The binder covers a mostly helical surface on the small subunit of 3-isopropylmalate dehydratase from Eubacteriales. One helix displays arginines and asparagines, and nearby lie a proline-containing loop and the C-terminal helices, rich in nonpolar side chains. Every structure here comes from a model, and the effects on binding are predicted from those modelled interfaces, not measured.

Target sequence: MIIKTQLKGKVHKFGDDITADYIFAGKHRAKAENVLDLKDYVFNEIRPGFAKTVTQGDILVAGENFGLGSSREHATTLIKALGIEAILAKSFARIFYRNCINIGLPVIECETDLINESDIIIVDLKKGTVNDLSTNQSMNFRPVPESLWQILECGGLVNYLKKIGEEG

Starting nanobody: QVQLQESGGGLVQAGGSLRLSCAASGSSDNILVLGWYRQAPGKEREFVAAIESDGWPMYADSVKGRFTISRDNAKNTVYLQMNSLKPEDTAVYYCAVLVSEETVNLYWGQGTQVTVSS

Predicted structure:
């Protein structure tokens, strides 16, 4: 499996304190046996029709405390299923952050105030840079630690567990 | 310093059930997952199931629907309920713990034999 180190996509921007229920409301959970069939409900409560605006490779950008109240794997899995390839935020709820890493979805803590809705950005996960092609601005972030990169490179925790069990 | 103590292996007929237990002892607040691997003679060790600290389970495709992993957080013990066992499930089953230190590391128990007769 080859994981991109450089991501390019359109920004979908949200604010502070985006809860897991805002990402995927629990009332929709029973509507399908296969969780991936629920992707049309992502952000439905605060941005109706959001799923239809996403193109593979797009990037979520948010403020403080993204993923509050998360103990639900559906939110992160559904975001990835829509084609979102990374999430940038000023900070993440710890459980949400871990859930993203576990499914191979990059999560990046960085300054996001200067990144605007619908901007086209390039994120280099290894160098720790964000280039905003729409504003010609660049910024740095702390690169993904090697320990987390090992999990992300495998495409998530299950894949990583399979790989290291064979090697060991 | 995590120490792993497995139990529950044995001999069972095809279609039967077994329940494995693994108690994790020692101090570590960096445990990411507790889980099970297995190794049949002449084969590579393979992932079977794991469970995160918050109770979220993960399964290999070959056991999904037949095996159930659970944990008792108070005892730091993981269980593997194995139903509808097949001869192909015969293996040494290893308890494992994944910890995040400077790197992510996997530590192993001594293993317990599961034998499924046809």
């Amino acid at each position: 499996m080859i994981i991109k180190t450089q991501l390019k996509g359109k920004v979908h921007k949200f604010g502070d304190d985006i809860t897991a229920d805002y990402i995927f409301a629990g009332k929709h959970r029973a509507k399908a046996e296969n969780v991936l069939d629920l992707k049309d409900y992502v952000f439905n409560e605060i941005r109706p029709g959001f799923a239809k605006t996403v193109t593979q490779g797009d990037i979520l950008v948010a403020g403080e405390n993204f993923g509050l109240g998360s103990s639900r794997e559906h939110a992160t899995t559904l975001i990835k299923a829509l084609g979102i390839e990374a999430i940038l935020a000023k900070s993440f709820a710890r459980i949400f952050y871990r859930n993203c890493i576990n499914i191979g979805l990059p999560v990046i803590e960085c300054e996001t105030d200067l990144i605007n809705e619908s901007d086209i950005i390039i994120v280099d996960l290894k160098k720790g840079t964000v280039n905003d092609l729409s504003t010609n601005q660049s910024m740095n972030f702390r690169p993904v630690p090697e320990s987390l990169w090992q999990i992300l490179e495998c495409g998530g925790l299950v894949n990583y567990l399979k790989k290291i069990g064979e090697e060991g | 310093q995590v120490q792993l103590q497995e139990s529950g292996g044995g001999l069972v007929q095809a279609g039967g059930s077994l329940r494995l237990s693994c108690a994790a002892s020692g101090s570590s607040d960096n445990i990411l997952v507790l889980g099970w691997y297995r190794q049949a003679p002449g084969k590579e060790r393979e992932f079977v199931a794991a469970i995160e600290s918050d109770g979220w389970p993960m399964y290999a495709d070959s056991v999904k629907g037949r095996f159930t992993i659970s944990r008792d957080n108070a005892k730091n013990t993981v269980y593997l309920q194995m139903n509808s066992l097949k001869p192909e499930d015969t293996a040494v089953y290893y308890c494992a713990v994944l910890v995040s230190e400077e790197t992510v590391n996997l530590y192993w128990g001594q293993g317990t034999q599961v034998t499924v007769s046809s």

Numbering runs sequentially along each chain, not by an antibody scheme. At the outset, the binder's framework residues Y37 and F47 rest against target L161, joined by V33 of CDR1 and M58 of CDR2. Binder E52 forms a salt bridge with target R98, while CDR3 lies along target S147, Y160 and I164. Each design is compared with the parent sequence, the best one so far.

E52D+W56D+T103E is predicted to impair binding. In the parent sequence, E52 engages target R98, N102 and L157, W56 lies against target E73, and T103 grazes target S147. The variant cannot be placed reliably, so its contacts are unknown. An aspartate near E73 could be repelled, but no single replacement can be blamed.

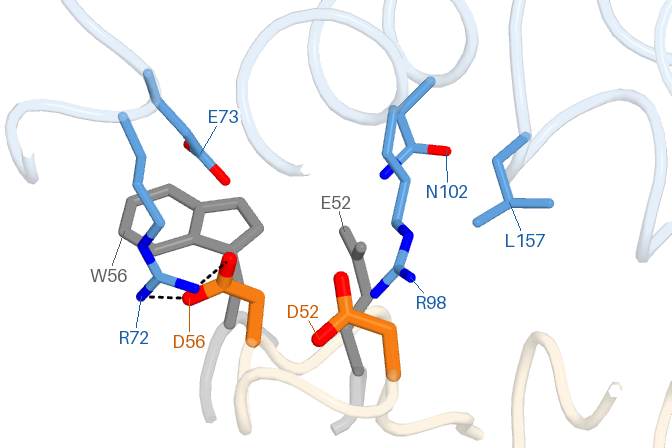
E52D and W56D beside target R72, E73, R98, N102 and L157, with old side chains in gray, new ones in orange and target residues in blue. Each close-up shows one of several predicted models, with close polar atoms joined by dashes; only those that persist from model to model count as bonds in the text.

S53Y+L106W brings a large predicted loss. S53 in CDR2 only brushes target R98, and L106 in CDR3 sits against target I164. Both become bulky aromatics, but the model finds no dependable binding arrangement, leaving the loss unexplained.

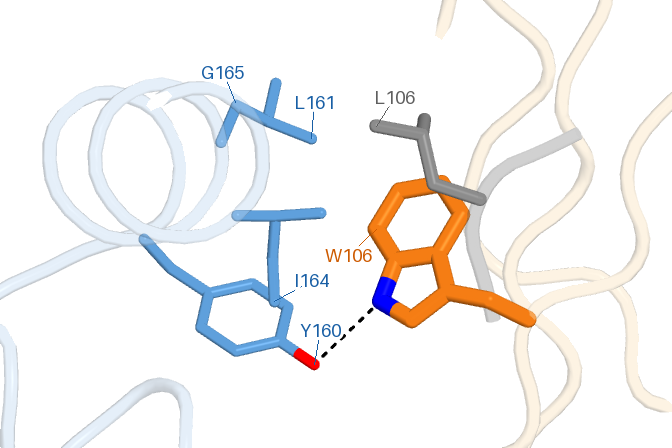
L106W with target Y160, L161, I164 and G165.

S53Y+T103E also ranks lower. It enlarges two small polar residues that lightly touch target R98 and S147, respectively. Again the complex is too uncertain to show where the new side chains go.

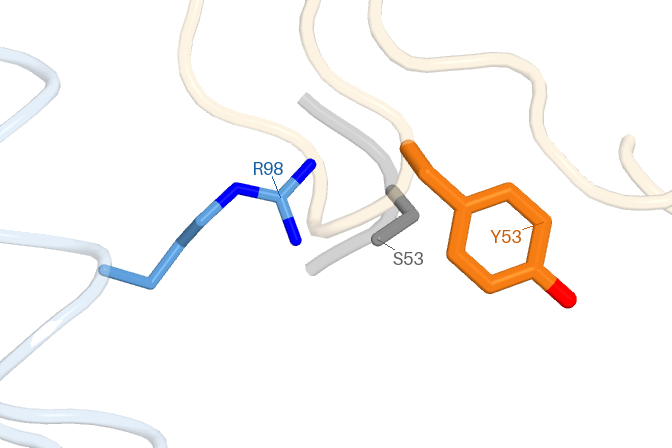
S53Y with target R98.

E52T+S53G+D54Q leaves predicted binding about the same, and the parent sequence stays. T52 gives up the salt bridge to target R98 and only skims N102 and L157. G53 has no lasting contact, Q54 gains faint ones with target S71, I95 and N99, and binder W108 leaves target G165. The salt bridge thus seems dispensable, at least in this combination.

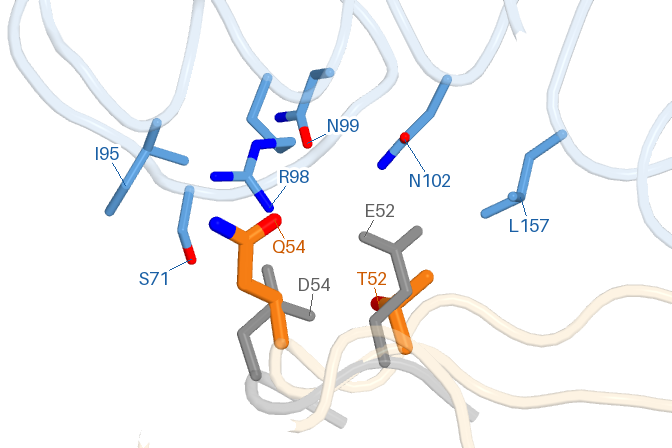
E52T and D54Q among target S71, I95, R98, N99, N102 and L157.

E102Y+T103E is computed to be unfavorable. Both original CDR3 residues make only glancing contact with target S147. The variant has no trustworthy placement, so the contacts offer no explanation.

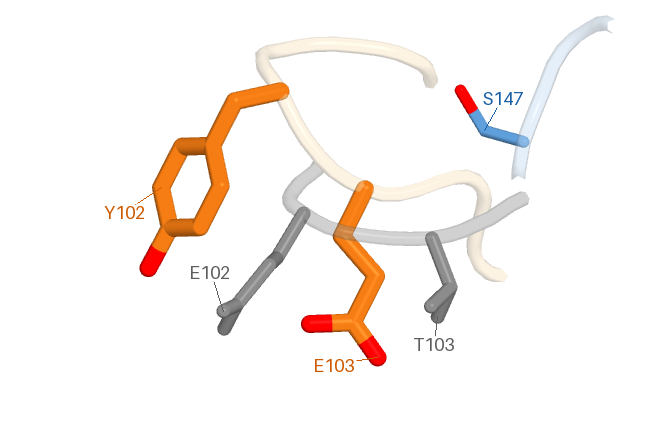
E102Y and T103E near target S147, with the variant overlaid on the earlier design's pose.

E102Y+L106W is predicted to improve binding and becomes the parent sequence. Y102 lies against target P145, a good partner for an aromatic ring. Where leucine reached I164, W106 spans target Y160, L161 and I164 and hydrogen-bonds to Y160, as suits a broad ring with an NH group. Binder Y37 also reaches I164, and the backbone at binder positions 100 and 101 bonds to S147, although V104 leaves Y160 and W108 leaves G165. Both replacements ranked lower with other partners, so the credit belongs to the pair.

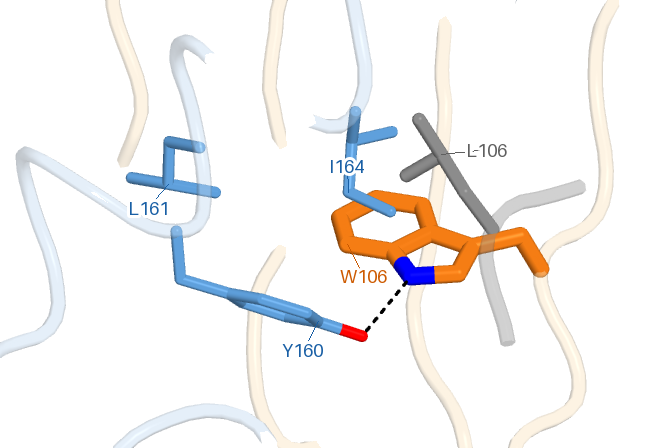
L106W with target Y160, L161 and I164, with the old binder overlaid on the new pose.

With S53N+D54Y+Y102R, the design ranks far lower and cannot be placed with confidence. It removes the salt bridge that D54 now makes with target R72, the ring resting on P145, and the serine near R98. Arginine at binder position 102 might also be unwelcome near target R142, though these effects cannot be separated.

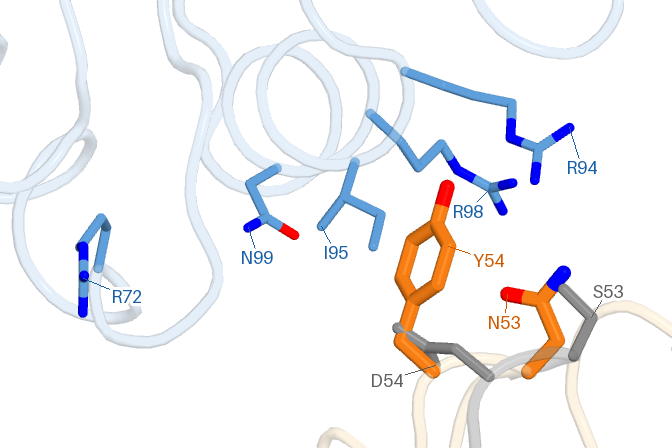
D54Y and S53N with target R72, R94, I95, R98 and N99.

W56I+L98D is computed to be strongly unfavorable. In the parent sequence, W56 leans on target R72, and binder L98 lightly touches target S147 and Y160. No reliable complex emerges. Losing the large ring could be costly, as could holding a carboxylate away from water beside Y160.

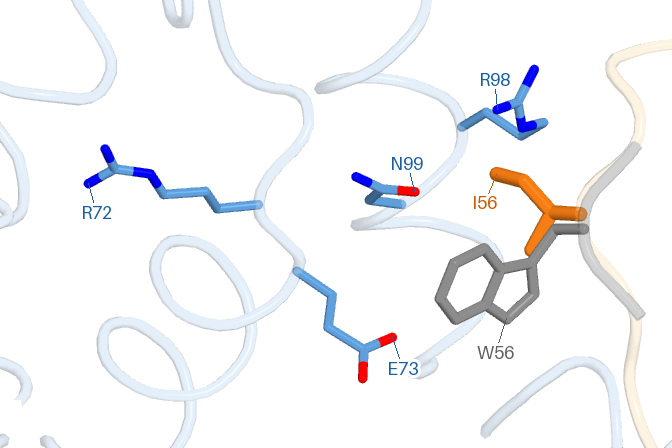
W56I with target R72, E73, R98 and N99.

S53Y+S100L+T103E gives a predicted gain and is carried forward. S100 offered a backbone hydrogen bond to target S147, whereas L100 nestles among target Y97, I101 and L148, a nonpolar pocket suited to leucine. Y53 lies against target R98, and E103 trades a backbone bond to S147 for contact with P145.

The binder also shifts: V33 meets target L161 and Y102 reaches R142, while E52 and D54 lose their salt bridges and E52 approaches the like-charged target E73. Added nonpolar contact plausibly outweighs these costs. S53Y+T103E ranked lower before, which makes L100 a tempting explanation, but the parent sequence has also changed since then.

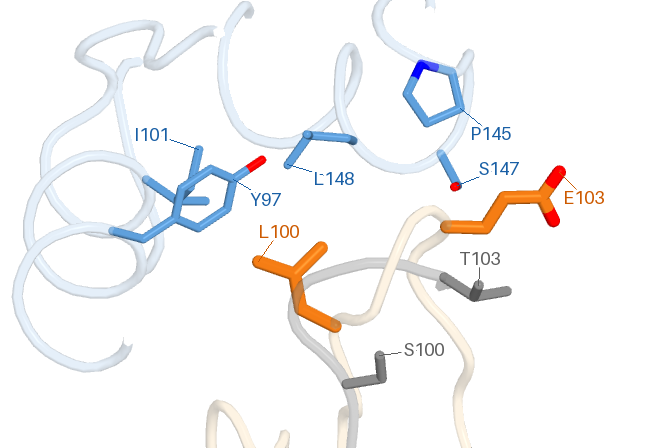
S100L and T103E with target Y97, I101, P145, S147 and L148, with the old binder overlaid on the new pose.

D29S+E103V is predicted to impair binding. In CDR1, the backbone hydrogen bond from D29 to target R98 gives way to a bond from S29 to R94. V103 touches target P145 just as glutamate did. Removing negative charge near an arginine-rich surface may matter, but the contacts do not clearly explain the loss.

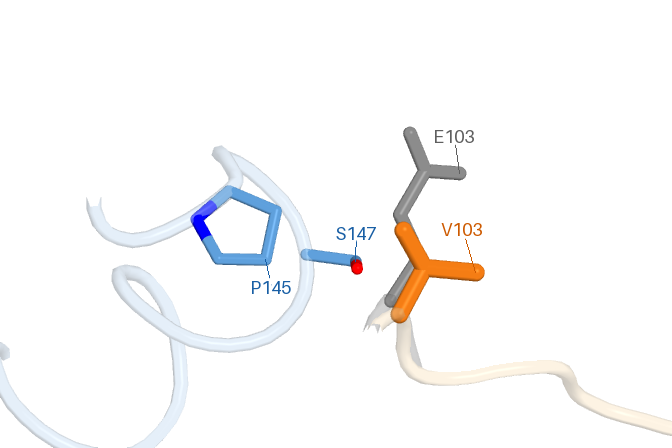
E103V with target P145 and S147.

A large predicted loss follows A50R+L100D+Y102F, and the binder's position becomes uncertain. A50 sits just within reach of target L161, perhaps leaving little room for arginine. Aspartate is a poor chemical match for the pocket L100 occupied. Phenylalanine keeps the ring that met target R142 and P145 but lacks the hydroxyl available to bond with the P143 backbone. Any of these could contribute.

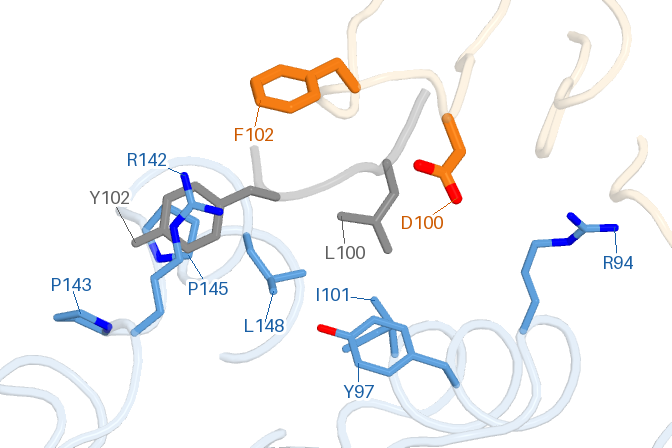
L100D and Y102F with target R94, Y97, I101, R142, P143, P145 and L148, with the variant overlaid on the earlier design's pose.

N30F+L32P+L100I ranks lower. F30 makes firmer contact with target R94 than asparagine did, but P32 merely grazes R98, where leucine covered both R98 and L157. I100 loses Y97 and I101 and only skims L148, I151 and L157, while binder V33 leaves L161. Isoleucine branches closer to the backbone than leucine, so shape may matter here, although proline could also be distorting CDR1.

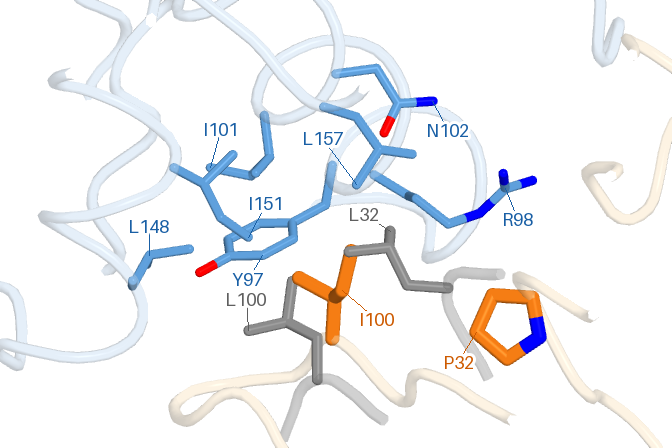
L100I and L32P with target Y97, R98, I101, N102, L148, I151 and L157.

D29S+L32Q+M58I is computed to be favorable and becomes the parent sequence. Q32 gives up target L157 but still lies along R98, and it hydrogen-bonds to that residue's side chain and backbone and to N102. An amide, both donor and acceptor, suits this polar helix face. Elsewhere contacts thin: S29 only brushes R98, I58 keeps V158 but loses L161, and L100 leaves Y97. Q32 is therefore the likeliest source of the gain, though it is never tested alone.

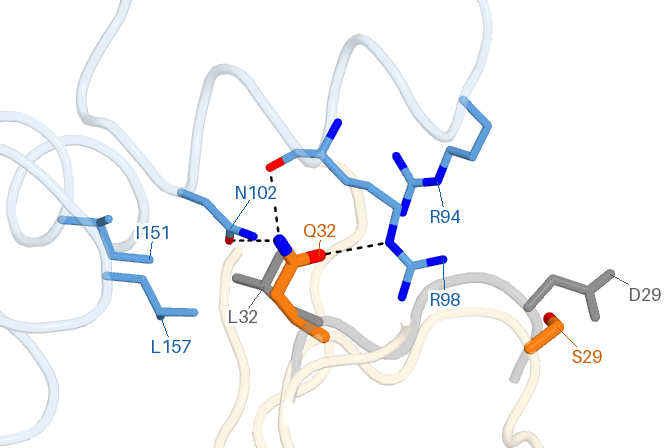
L32Q and D29S with target R94, R98, N102, I151 and L157.

For N30Y+Y102D, the predicted loss is large. Y30 loses the hydrogen bond that N30 made to target R94. D102 retains only a faint touch on P145, giving up R142 and the bond to the P143 backbone. The losses spread, as binder Q32, Y53 and L100 release target N102, R98 and I101, respectively. This suggests that one or both replaced residues help seat the neighboring loops.

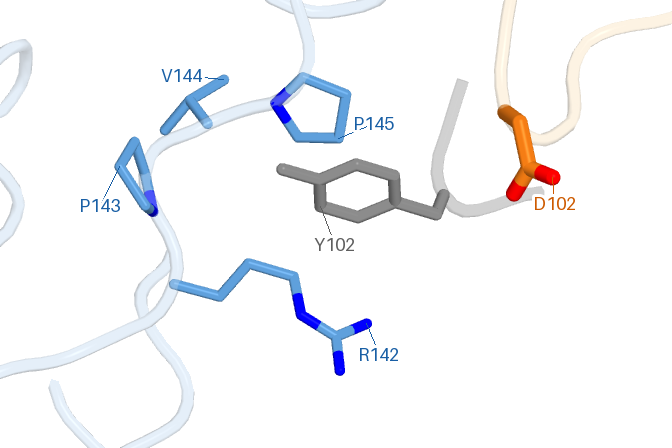
Y102D with target R142, P143, V144 and P145.

D54T+V99K ranks higher and is kept. D54 no longer had a stable partner, and T54 only grazes target N99. Neither valine nor lysine at binder position 99 makes a persistent contact. Binder L100 now reaches target R98, so the effect may be indirect, but the contacts explain little of it.

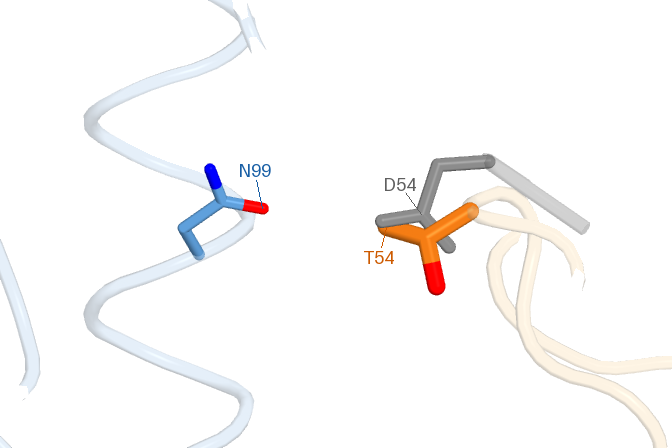
D54T with target N99.

This design is the best overall. It carries D29S+L32Q+S53Y+D54T+M58I+V99K+S100L+E102Y+T103E+L106W, ranks far above the starting nanobody and has a confidently predicted interface.

Final sequence: QVQLQESGGGLVQAGGSLRLSCAASGSSSNIQVLGWYRQAPGKEREFVAAIEYTGWPIYADSVKGRFTISRDNAKNTVYLQMNSLKPEDTAVYYCAVLKLEYEVNWYWGQGTQVTVSS

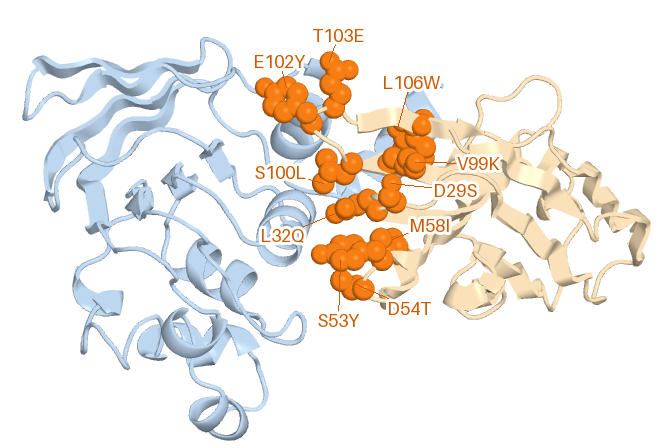
The final complex, with the target in pale blue, the binder in pale orange and side chains that differ from the start as orange spheres.

The predictions favor a binder that covers the target's C-terminal helices with nonpolar and aromatic side chains. Binder V33, Y37, F47, I58, L98 and W106 share the stretch from target L157 to G165, with W106 also bonding to Y160, while V104 covers S147, L148 and I151. Leucine is favored at binder position 100, against target R98 and I101, and tyrosine at 102, beside the R142 to P145 loop.

On the polar helix, the predictions favor hydrogen-bonding side chains: binder N30 for target R94, Q32 for R98 and N102, E52 for N102, and Y53, which rests on R98 and bonds to I95 and N99. Salt bridges appear less important, since the final interface does without them.

The designs that rank lower suggest avoiding aspartate at binder positions 56, 98, 100 and 102, arginine at 50 and 102, aromatics at 30, proline at 32 and isoleucine at 56 and 100. These cautions are provisional, because every replacement comes with others, and several that appear in a predicted loss prove acceptable in different company.